# Fitting an antibody to a charged helix on 7,8-dihydroneopterin aldolase

How does an antibody grip a surface where charged and greasy groups lie side by side? Covering nonpolar atoms is usually favorable, but covering a charge strips away water that something must replace. This largely helical site on 7,8-dihydroneopterin aldolase from Muribaculaceae poses that problem, with arginines and an aspartate set among tryptophan, alanine and valine.

Target sequence: MKLTVSVDRMRLFARHGVSGQERRTGNLFEVSLTVSCPGAIEGAEADDLAHTVSYADLTELIRSEMSVPSQLIEHVAWRIARRVVADFPAVDAGSVTVSKLTPPCGAEMAAASVTLRWP

Starting antibody Fv: VH: QVQLVESGPALVKPTQTLTLTCSFSGFSLSSGFAQISWIRQPPGKALEWLALIFVDDEKGYSSSLKTRLTISKDTSKSQVVLTMTNMDPVDTATYYCARGLGFDLSGSGGFSLWGRGTLVTVSS VL: QPVLTQPPSASGTPGQRVTISCSGSSSNLGRYNISWYQQVPGTAPKLLIYGNKKRASGVPDRFSGSKSATSASLAISGLQSEDEADYYCAAFRISDSIIFVFGGGTKLTVL

Residues are numbered sequentially along each chain, without an antibody numbering scheme. All structures and outcomes here are computed predictions, untested by experiment.

In the starting design, our first running best, the heavy chain gathers around target Trp78 and Arg82, while the light chain meets target Arg83, Ala86, Asp87 and Pro89.

## 1. Light-chain S95Q

Light-chain Ser95, in CDR-L3, hydrogen-bonds to target Asp87 through both backbone and side chain. Claim: the S95Q variant and the running best bind about equally. True or false?

Prediction: False; the variant is expected to bind far worse and is dropped. It has no reliable pose to inspect, but the longer glutamine may not fit where the loop approaches the target so closely.

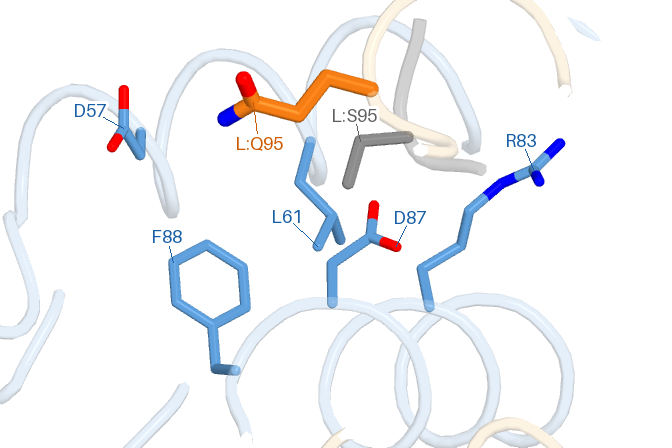
Light-chain S95Q overlaid on the earlier pose near target Arg83 and Asp87, with the old side chain gray, the new one orange and target residues blue. The close-ups each come from a single predicted structure, whose polar contacts are dashed; the text counts only contacts that most of the models share.

## 2. Heavy-chain S108Y

Heavy-chain Ser108, in CDR-H3, grazes target Val85, Ala86 and Pro89. True or false: S108Y makes the antibody a weaker binder.

Prediction: True, modelled binding weakens, so serine stays. The variant's placement is uncertain. Perhaps a gap that accommodates serine is too narrow for an aromatic ring.

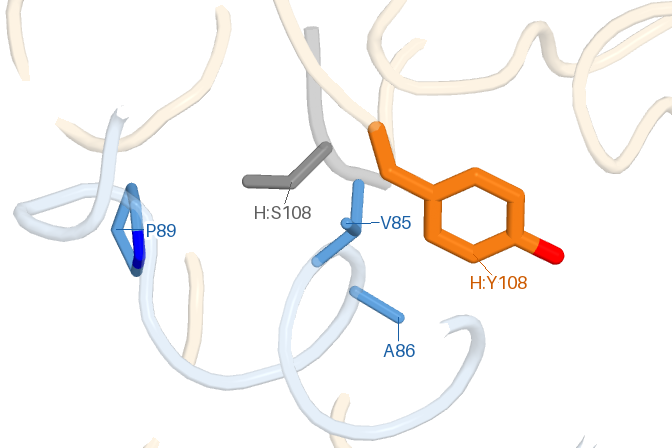
Heavy-chain S108Y beside target Val85, Ala86 and Pro89.

## 3. Light-chain G51S

Light-chain Gly51, in CDR-L2, makes only glancing contact with target Pro89. Is binding impaired by G51S?

Prediction: Yes, computed binding is impaired, and glycine is kept. No dependable complex emerges. Even a small side chain could crowd the proline or disturb a backbone shape that favors glycine.

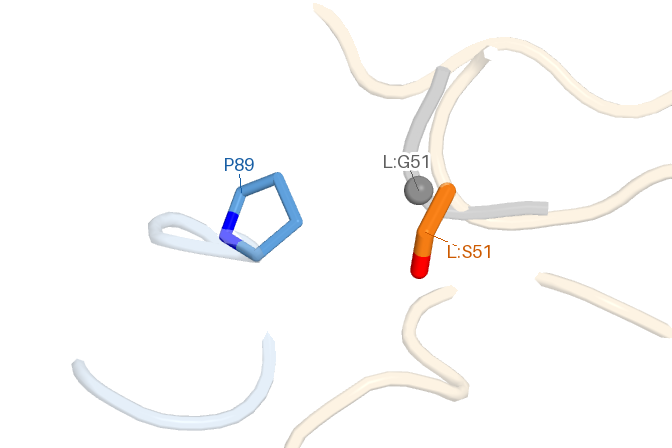
Light-chain G51S beside target Pro89.

## 4. Light-chain S95D

S95D puts an acid in place of light-chain Ser95, the hydrogen-bond partner of target Asp87. Suppose you only have budget for variants that improve binding. Does this one qualify?

Prediction: It doesn't; predicted binding falls sharply, and the running best stands. The geometry is unresolved, but aspartate lacks serine's hydroxyl donor and would probably repel target Asp87.

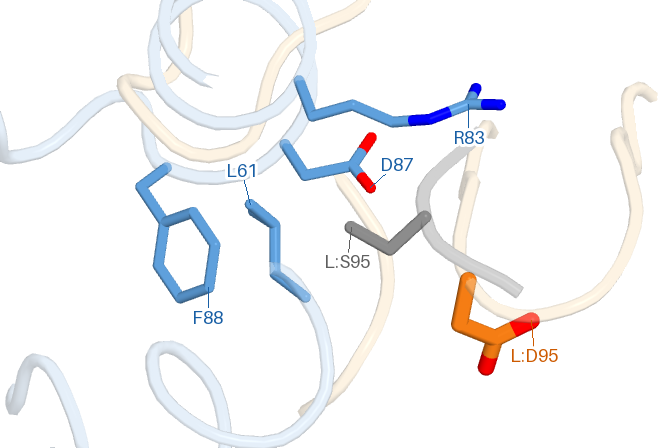
Light-chain S95D overlaid on the earlier pose near target Arg83, Asp87 and Phe88.

## 5. Heavy-chain S108E with light-chain R31N and S95G

Heavy-chain Ser108 brushes target Val85, Ala86 and Pro89. Light-chain Arg31, in CDR-L1, has no steady target partner, while light-chain Ser95 bonds to target Asp87. Claim: changing all three leaves binding about equal. True or false?

Prediction: False; modelled binding is far worse, and none of the mutations is kept. With simultaneous changes and no trustworthy pose, we cannot assign blame to any one.

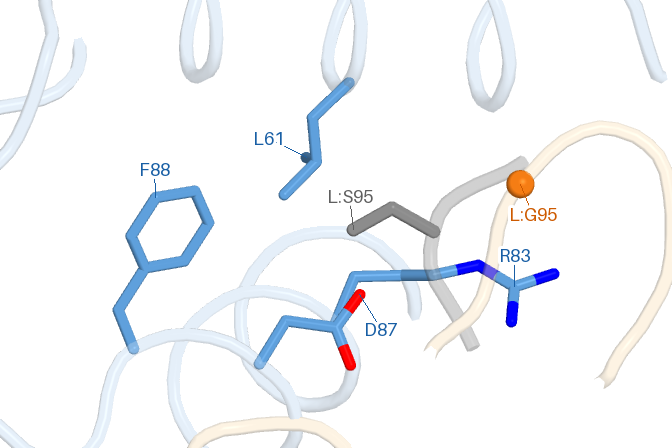
Light-chain S95G from this variant, overlaid on the earlier pose near target Arg83 and Asp87.

## 6. Heavy-chain D56T

Heavy-chain Asp56, in CDR-H2, rests against target His75 and Trp78 and forms a salt bridge with target Arg82. True or false: D56T weakens binding.

Prediction: True, predicted binding becomes much weaker, so aspartate remains. The antibody cannot be placed with confidence. Neutral threonine cannot form a salt bridge, which suggests that the charge pairing matters here.

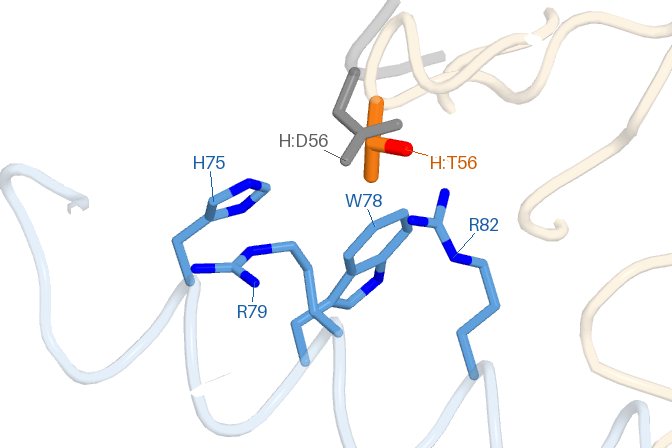
Heavy-chain D56T overlaid on the earlier pose near target His75, Trp78 and Arg82.

## 7. Heavy-chain E58L

Heavy-chain Glu58, also in CDR-H2, forms its own salt bridge with target Arg82. Is binding impaired by E58L?

Prediction: Not at all; computed binding is enhanced, and this variant becomes the running best. Leucine lies against target Arg82. An arginine offers a hydrocarbon stem as well as a charged tip, and with heavy-chain Asp56 already pairing with the charge, nonpolar contact may be worth more than another acid that must shed water.

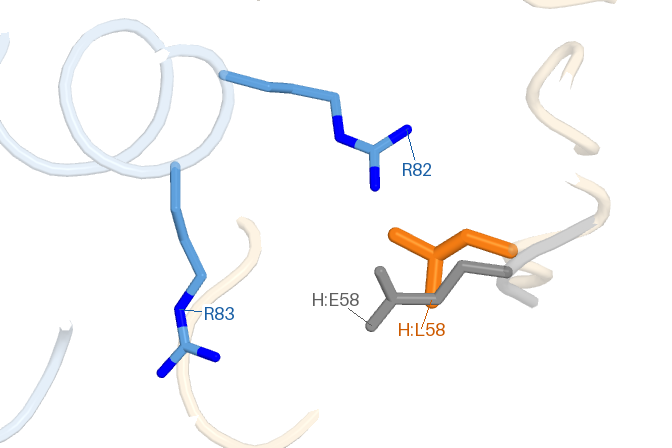
Heavy-chain E58L beside target Arg82 and Arg83.

## 8. Light-chain R31G, Y32P and S95R

In the running best, light-chain Arg31 forms a salt bridge with target Asp57 and touches target Phe88. Light-chain Tyr32 skims target Pro89, and light-chain Ser95 still bonds to target Asp87. On a budget reserved for improvements, does this triple variant qualify?

Prediction: It doesn't; expected binding drops steeply, and the variant is set aside. No clear pose is available. A lost salt bridge, a loop bent by proline or crowding by the new arginine could each contribute.

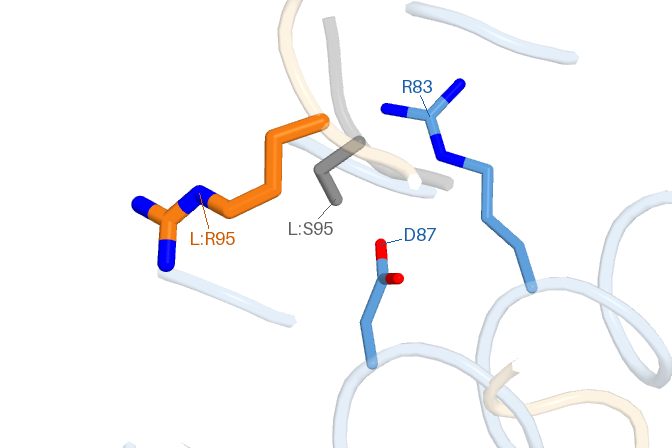
Light-chain S95R overlaid on the earlier pose near target Arg83 and Asp87.

## 9. Heavy-chain L58D and S108D with light-chain S95G

Heavy-chain Leu58 leans on target Arg82, heavy-chain Ser108 just reaches target Val85, and light-chain Ser95 bonds to target Asp87. Claim: this variant binds about as well as the running best. True or false?

Prediction: False; it is predicted to bind far worse and is discarded. Its contacts cannot be read reliably. The added acids might be costly to bury, but the combination isolates no cause.

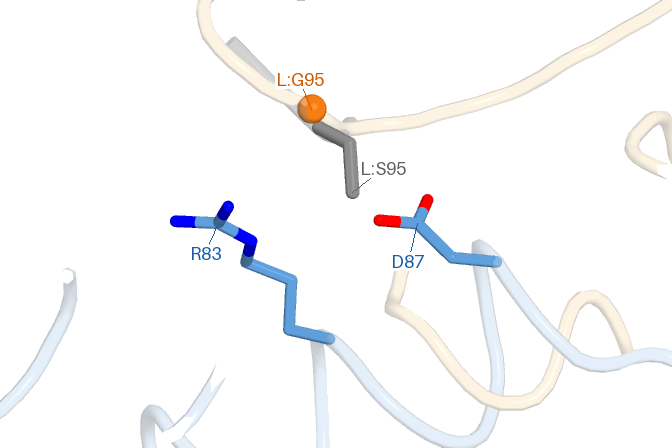
Light-chain S95G from this combination, overlaid on the earlier pose near target Arg83 and Asp87.

## 10. Light-chain S95E

Here glutamate replaces light-chain Ser95, whose backbone and hydroxyl both engage target Asp87. True or false: S95E makes a weaker binder.

Prediction: True, modelled binding is much weaker, and the mutation is rejected. The complex is poorly defined, though extra bulk and a negative charge beside target Asp87 are both plausible penalties.

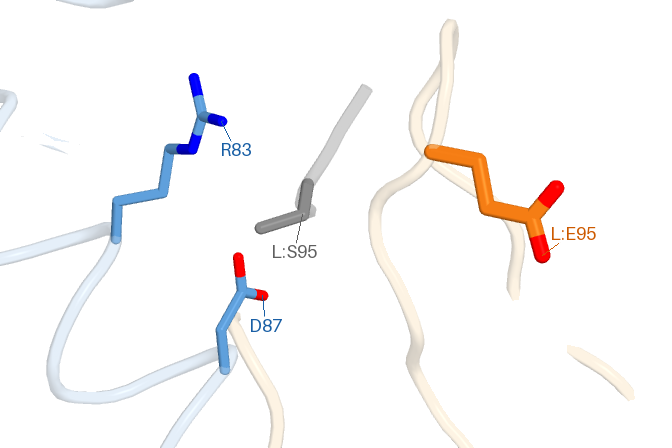
Light-chain S95E overlaid on the earlier pose near target Arg83 and Asp87.

## 11. Light-chain S95Y

Light-chain Ser95 offers a hydroxyl to target Asp87, and tyrosine carries the same group on a ring. Is binding impaired by S95Y?

Prediction: Yes, computed binding is severely impaired, leaving the running best unchanged. No convincing pose results. Tyrosine probably holds its hydroxyl too far out to stand in for serine's, and its ring demands much more room.

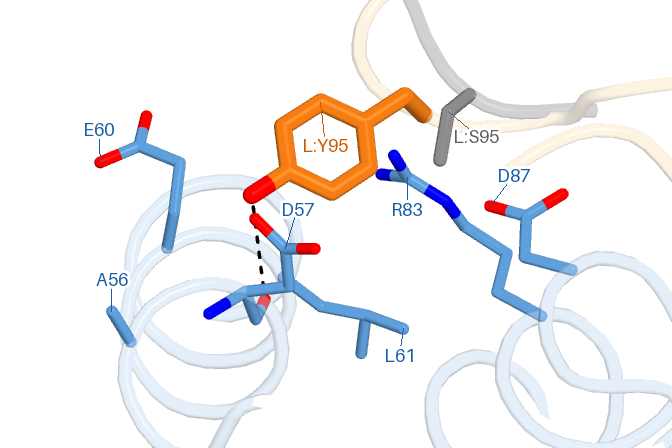
Light-chain S95Y among target Asp57, Glu60, Leu61, Arg83 and Asp87.

## 12. Light-chain S95G

S95G, now on its own, removes the side chain with which light-chain Ser95 bonds to target Asp87. If you can only afford variants that improve binding, does it qualify?

Prediction: It qualifies; predicted binding goes up, and S95G joins heavy-chain E58L in the running best. Glycine keeps the backbone hydrogen bond to target Asp87. Light-chain Asp96 gains a salt bridge with target Arg83, while heavy-chain Phe33 loses contact with target Arg82.

Every larger residue tried here fares badly, so small size seems to matter more than the hydroxyl, perhaps by letting the loop settle against the helix. Variants 5 and 9 also contain S95G, showing how companions can mask a useful mutation.

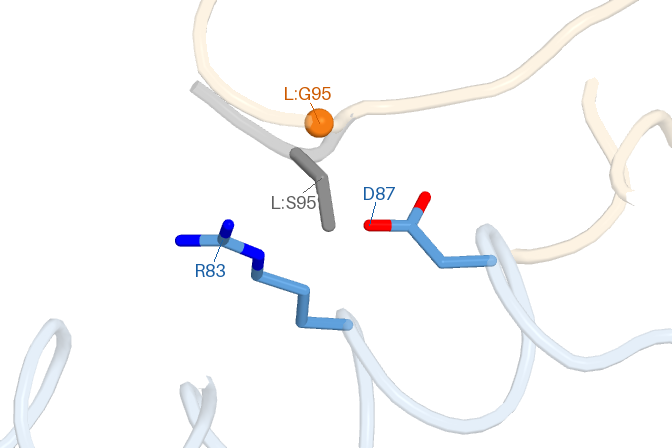
Light-chain S95G beside target Arg83 and Asp87.

## 13. Heavy-chain G32V, F54D and D56W

On the heavy chain, Gly32 in CDR-H1 has no stable target contact, Phe54 in CDR-H2 presses on target Arg82, and Asp56 pairs with that arginine while touching target His75 and Trp78. Claim: this variant and the running best bind about equally. True or false?

Prediction: False; the variant is modelled to bind far worse and is not kept. Heavy-chain Asp54 now forms the salt bridge, Trp56 contacts target His75 and Trp78, and Val32 remains unengaged. Neither heavy-chain position 54 nor Leu58 packs against target Arg82 any longer. A relocated salt bridge may be poor compensation for that lost cover, although the mutations' effects cannot be separated.

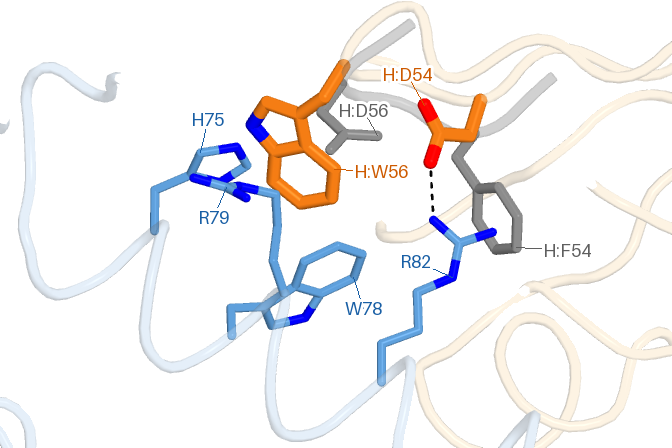
Heavy-chain D56W and F54D beside target His75, Trp78, Arg79 and Arg82.

## 14. Light-chain D96G

Light-chain Asp96, in CDR-L3, holds the recently gained salt bridge with target Arg83. True or false: D96G weakens binding.

Prediction: False; expected binding barely shifts, and the running best keeps aspartate. Glycine only brushes target Arg83. The bridge may earn little more than it costs to remove water from its charges.

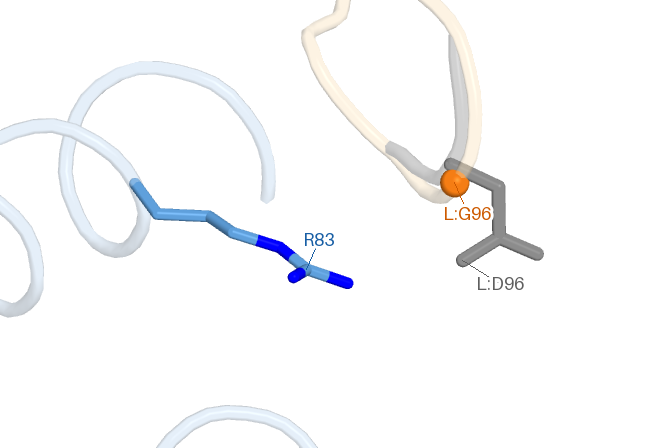
Light-chain D96G beside target Arg83.

## 15. Heavy-chain F103L with light-chain N33L and D96G

Heavy-chain Phe103, in CDR-H3, nestles against target Ala81, Arg82, Val85 and Trp118. Light-chain Asn33, in CDR-L1, hydrogen-bonds to the backbone of target Val85 and Ala86, and light-chain Asp96 pairs with target Arg83. Is binding impaired by these mutations together?

Prediction: Yes, predicted binding is greatly impaired, and the variant is dropped. Heavy-chain Leu103 makes no steady contact, light-chain Leu33 trades hydrogen bonds for packing against target Ala86 and Pro89, and light-chain Gly96 hardly reaches target Arg83. Elsewhere on the heavy chain, Leu105 gains contact with target Trp118, while Asp56 loses target Trp78 and Leu58 loses target Arg82. Since D96G alone is about neutral, suspicion falls on F103L, N33L or both.

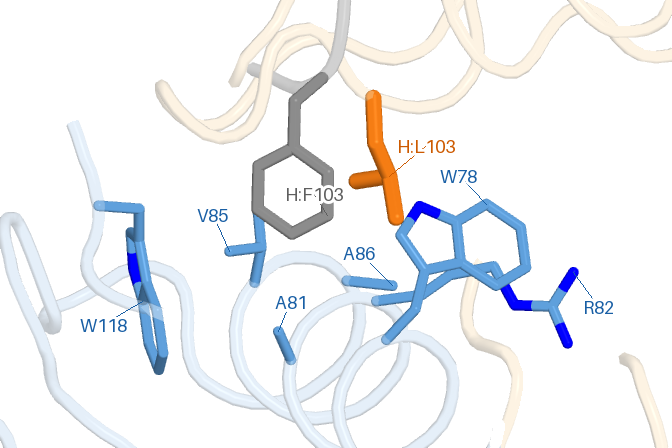
Heavy-chain F103L beside target Ala81, Arg82, Val85 and Trp118.

## 16. Heavy-chain A34V with light-chain A56P and I94L

Neither heavy-chain Ala34 in CDR-H1 nor light-chain Ala56 in CDR-L2 steadily touches the target. Light-chain Ile94, in CDR-L3, lies against target Arg82, Arg83 and Ala86, and its backbone bonds to target Asp87. With budget only for improvements, does this variant qualify?

Prediction: It qualifies; computed binding rises, and all three mutations enter the running best. Light-chain Leu94 keeps isoleucine's contacts, and the other two positions still lack steady ones. Heavy-chain Phe33 gains packing against target Ala81, Arg82 and Val85. Meanwhile heavy-chain Phe103 loses target Ala81 and Arg82, and heavy-chain Leu58 also loses that arginine. A subtle reseating of the loops may explain the gain, but no single mutation can take the credit.

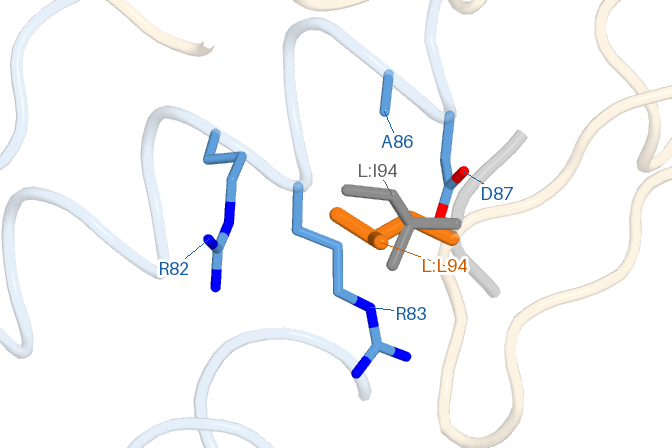
Light-chain I94L beside target Arg82, Arg83, Ala86 and Asp87.

## 17. Heavy-chain D104G

Heavy-chain Asp104, in CDR-H3, has no persistent contact with the target. Claim: the D104G variant and the running best bind about equally. True or false?

Prediction: False; the variant is expected to bind far worse, so aspartate stays. Its pose is uncertain, and target contacts do not explain the loss. The aspartate may support a loop shape that flexible glycine cannot hold.

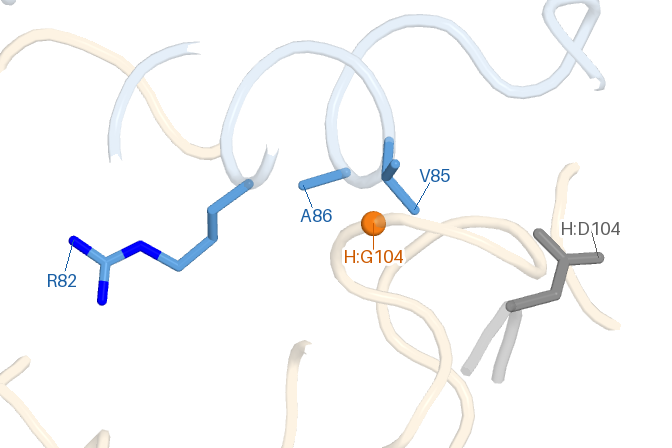
Heavy-chain D104G overlaid on the earlier pose near target Arg82, Val85 and Ala86.

## What this target wants from a binder

The overall best is variant 16, carrying heavy-chain A34V and E58L with light-chain A56P, I94L and S95G. It has a confidently modelled interface and is predicted to bind far better than the starting design.

Final sequence: VH: QVQLVESGPALVKPTQTLTLTCSFSGFSLSSGFVQISWIRQPPGKALEWLALIFVDDLKGYSSSLKTRLTISKDTSKSQVVLTMTNMDPVDTATYYCARGLGFDLSGSGGFSLWGRGTLVTVSS VL: QPVLTQPPSASGTPGQRVTISCSGSSSNLGRYNISWYQQVPGTAPKLLIYGNKKRPSGVPDRFSGSKSATSASLAISGLQSEDEADYYCAAFRLGDSIIFVFGGGTKLTVL

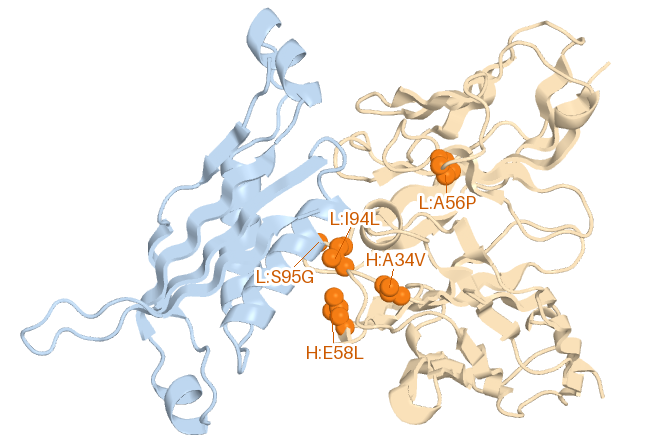
The whole final complex, with the target pale blue, the binder pale orange and side chains that differ from the start as orange spheres.

The predictions favor nonpolar cover around target Trp78 and Arg82, supplied by heavy-chain Phe33, Phe54 and Val55, with an acid at heavy-chain position 56 to pair with the arginine. They prefer leucine to glutamate at heavy-chain position 58, although its direct contact does not persist in the final design.

Around target Arg83 and Asp87, they favor an aliphatic side chain at light-chain position 94 and a tiny residue, best of all glycine, at 95, both hydrogen-bonding through their backbones. Light-chain Asn33 and Lys54 supply polar groups for the backbone of target Ala86 and Pro89, respectively. Light-chain Arg93 touches target Asp87 but sits near the like charge of target Arg83. Light-chain Asp96 reaches target Ser64 and Arg83, though its salt bridge appears dispensable in variant 14.

The predictions disfavor bulk or acid at light-chain position 95, threonine in place of heavy-chain Asp56, and the enlargements tried at light-chain Gly51 and heavy-chain Ser108. They also favor keeping heavy-chain Asp104, even though it has no steady contact with the target.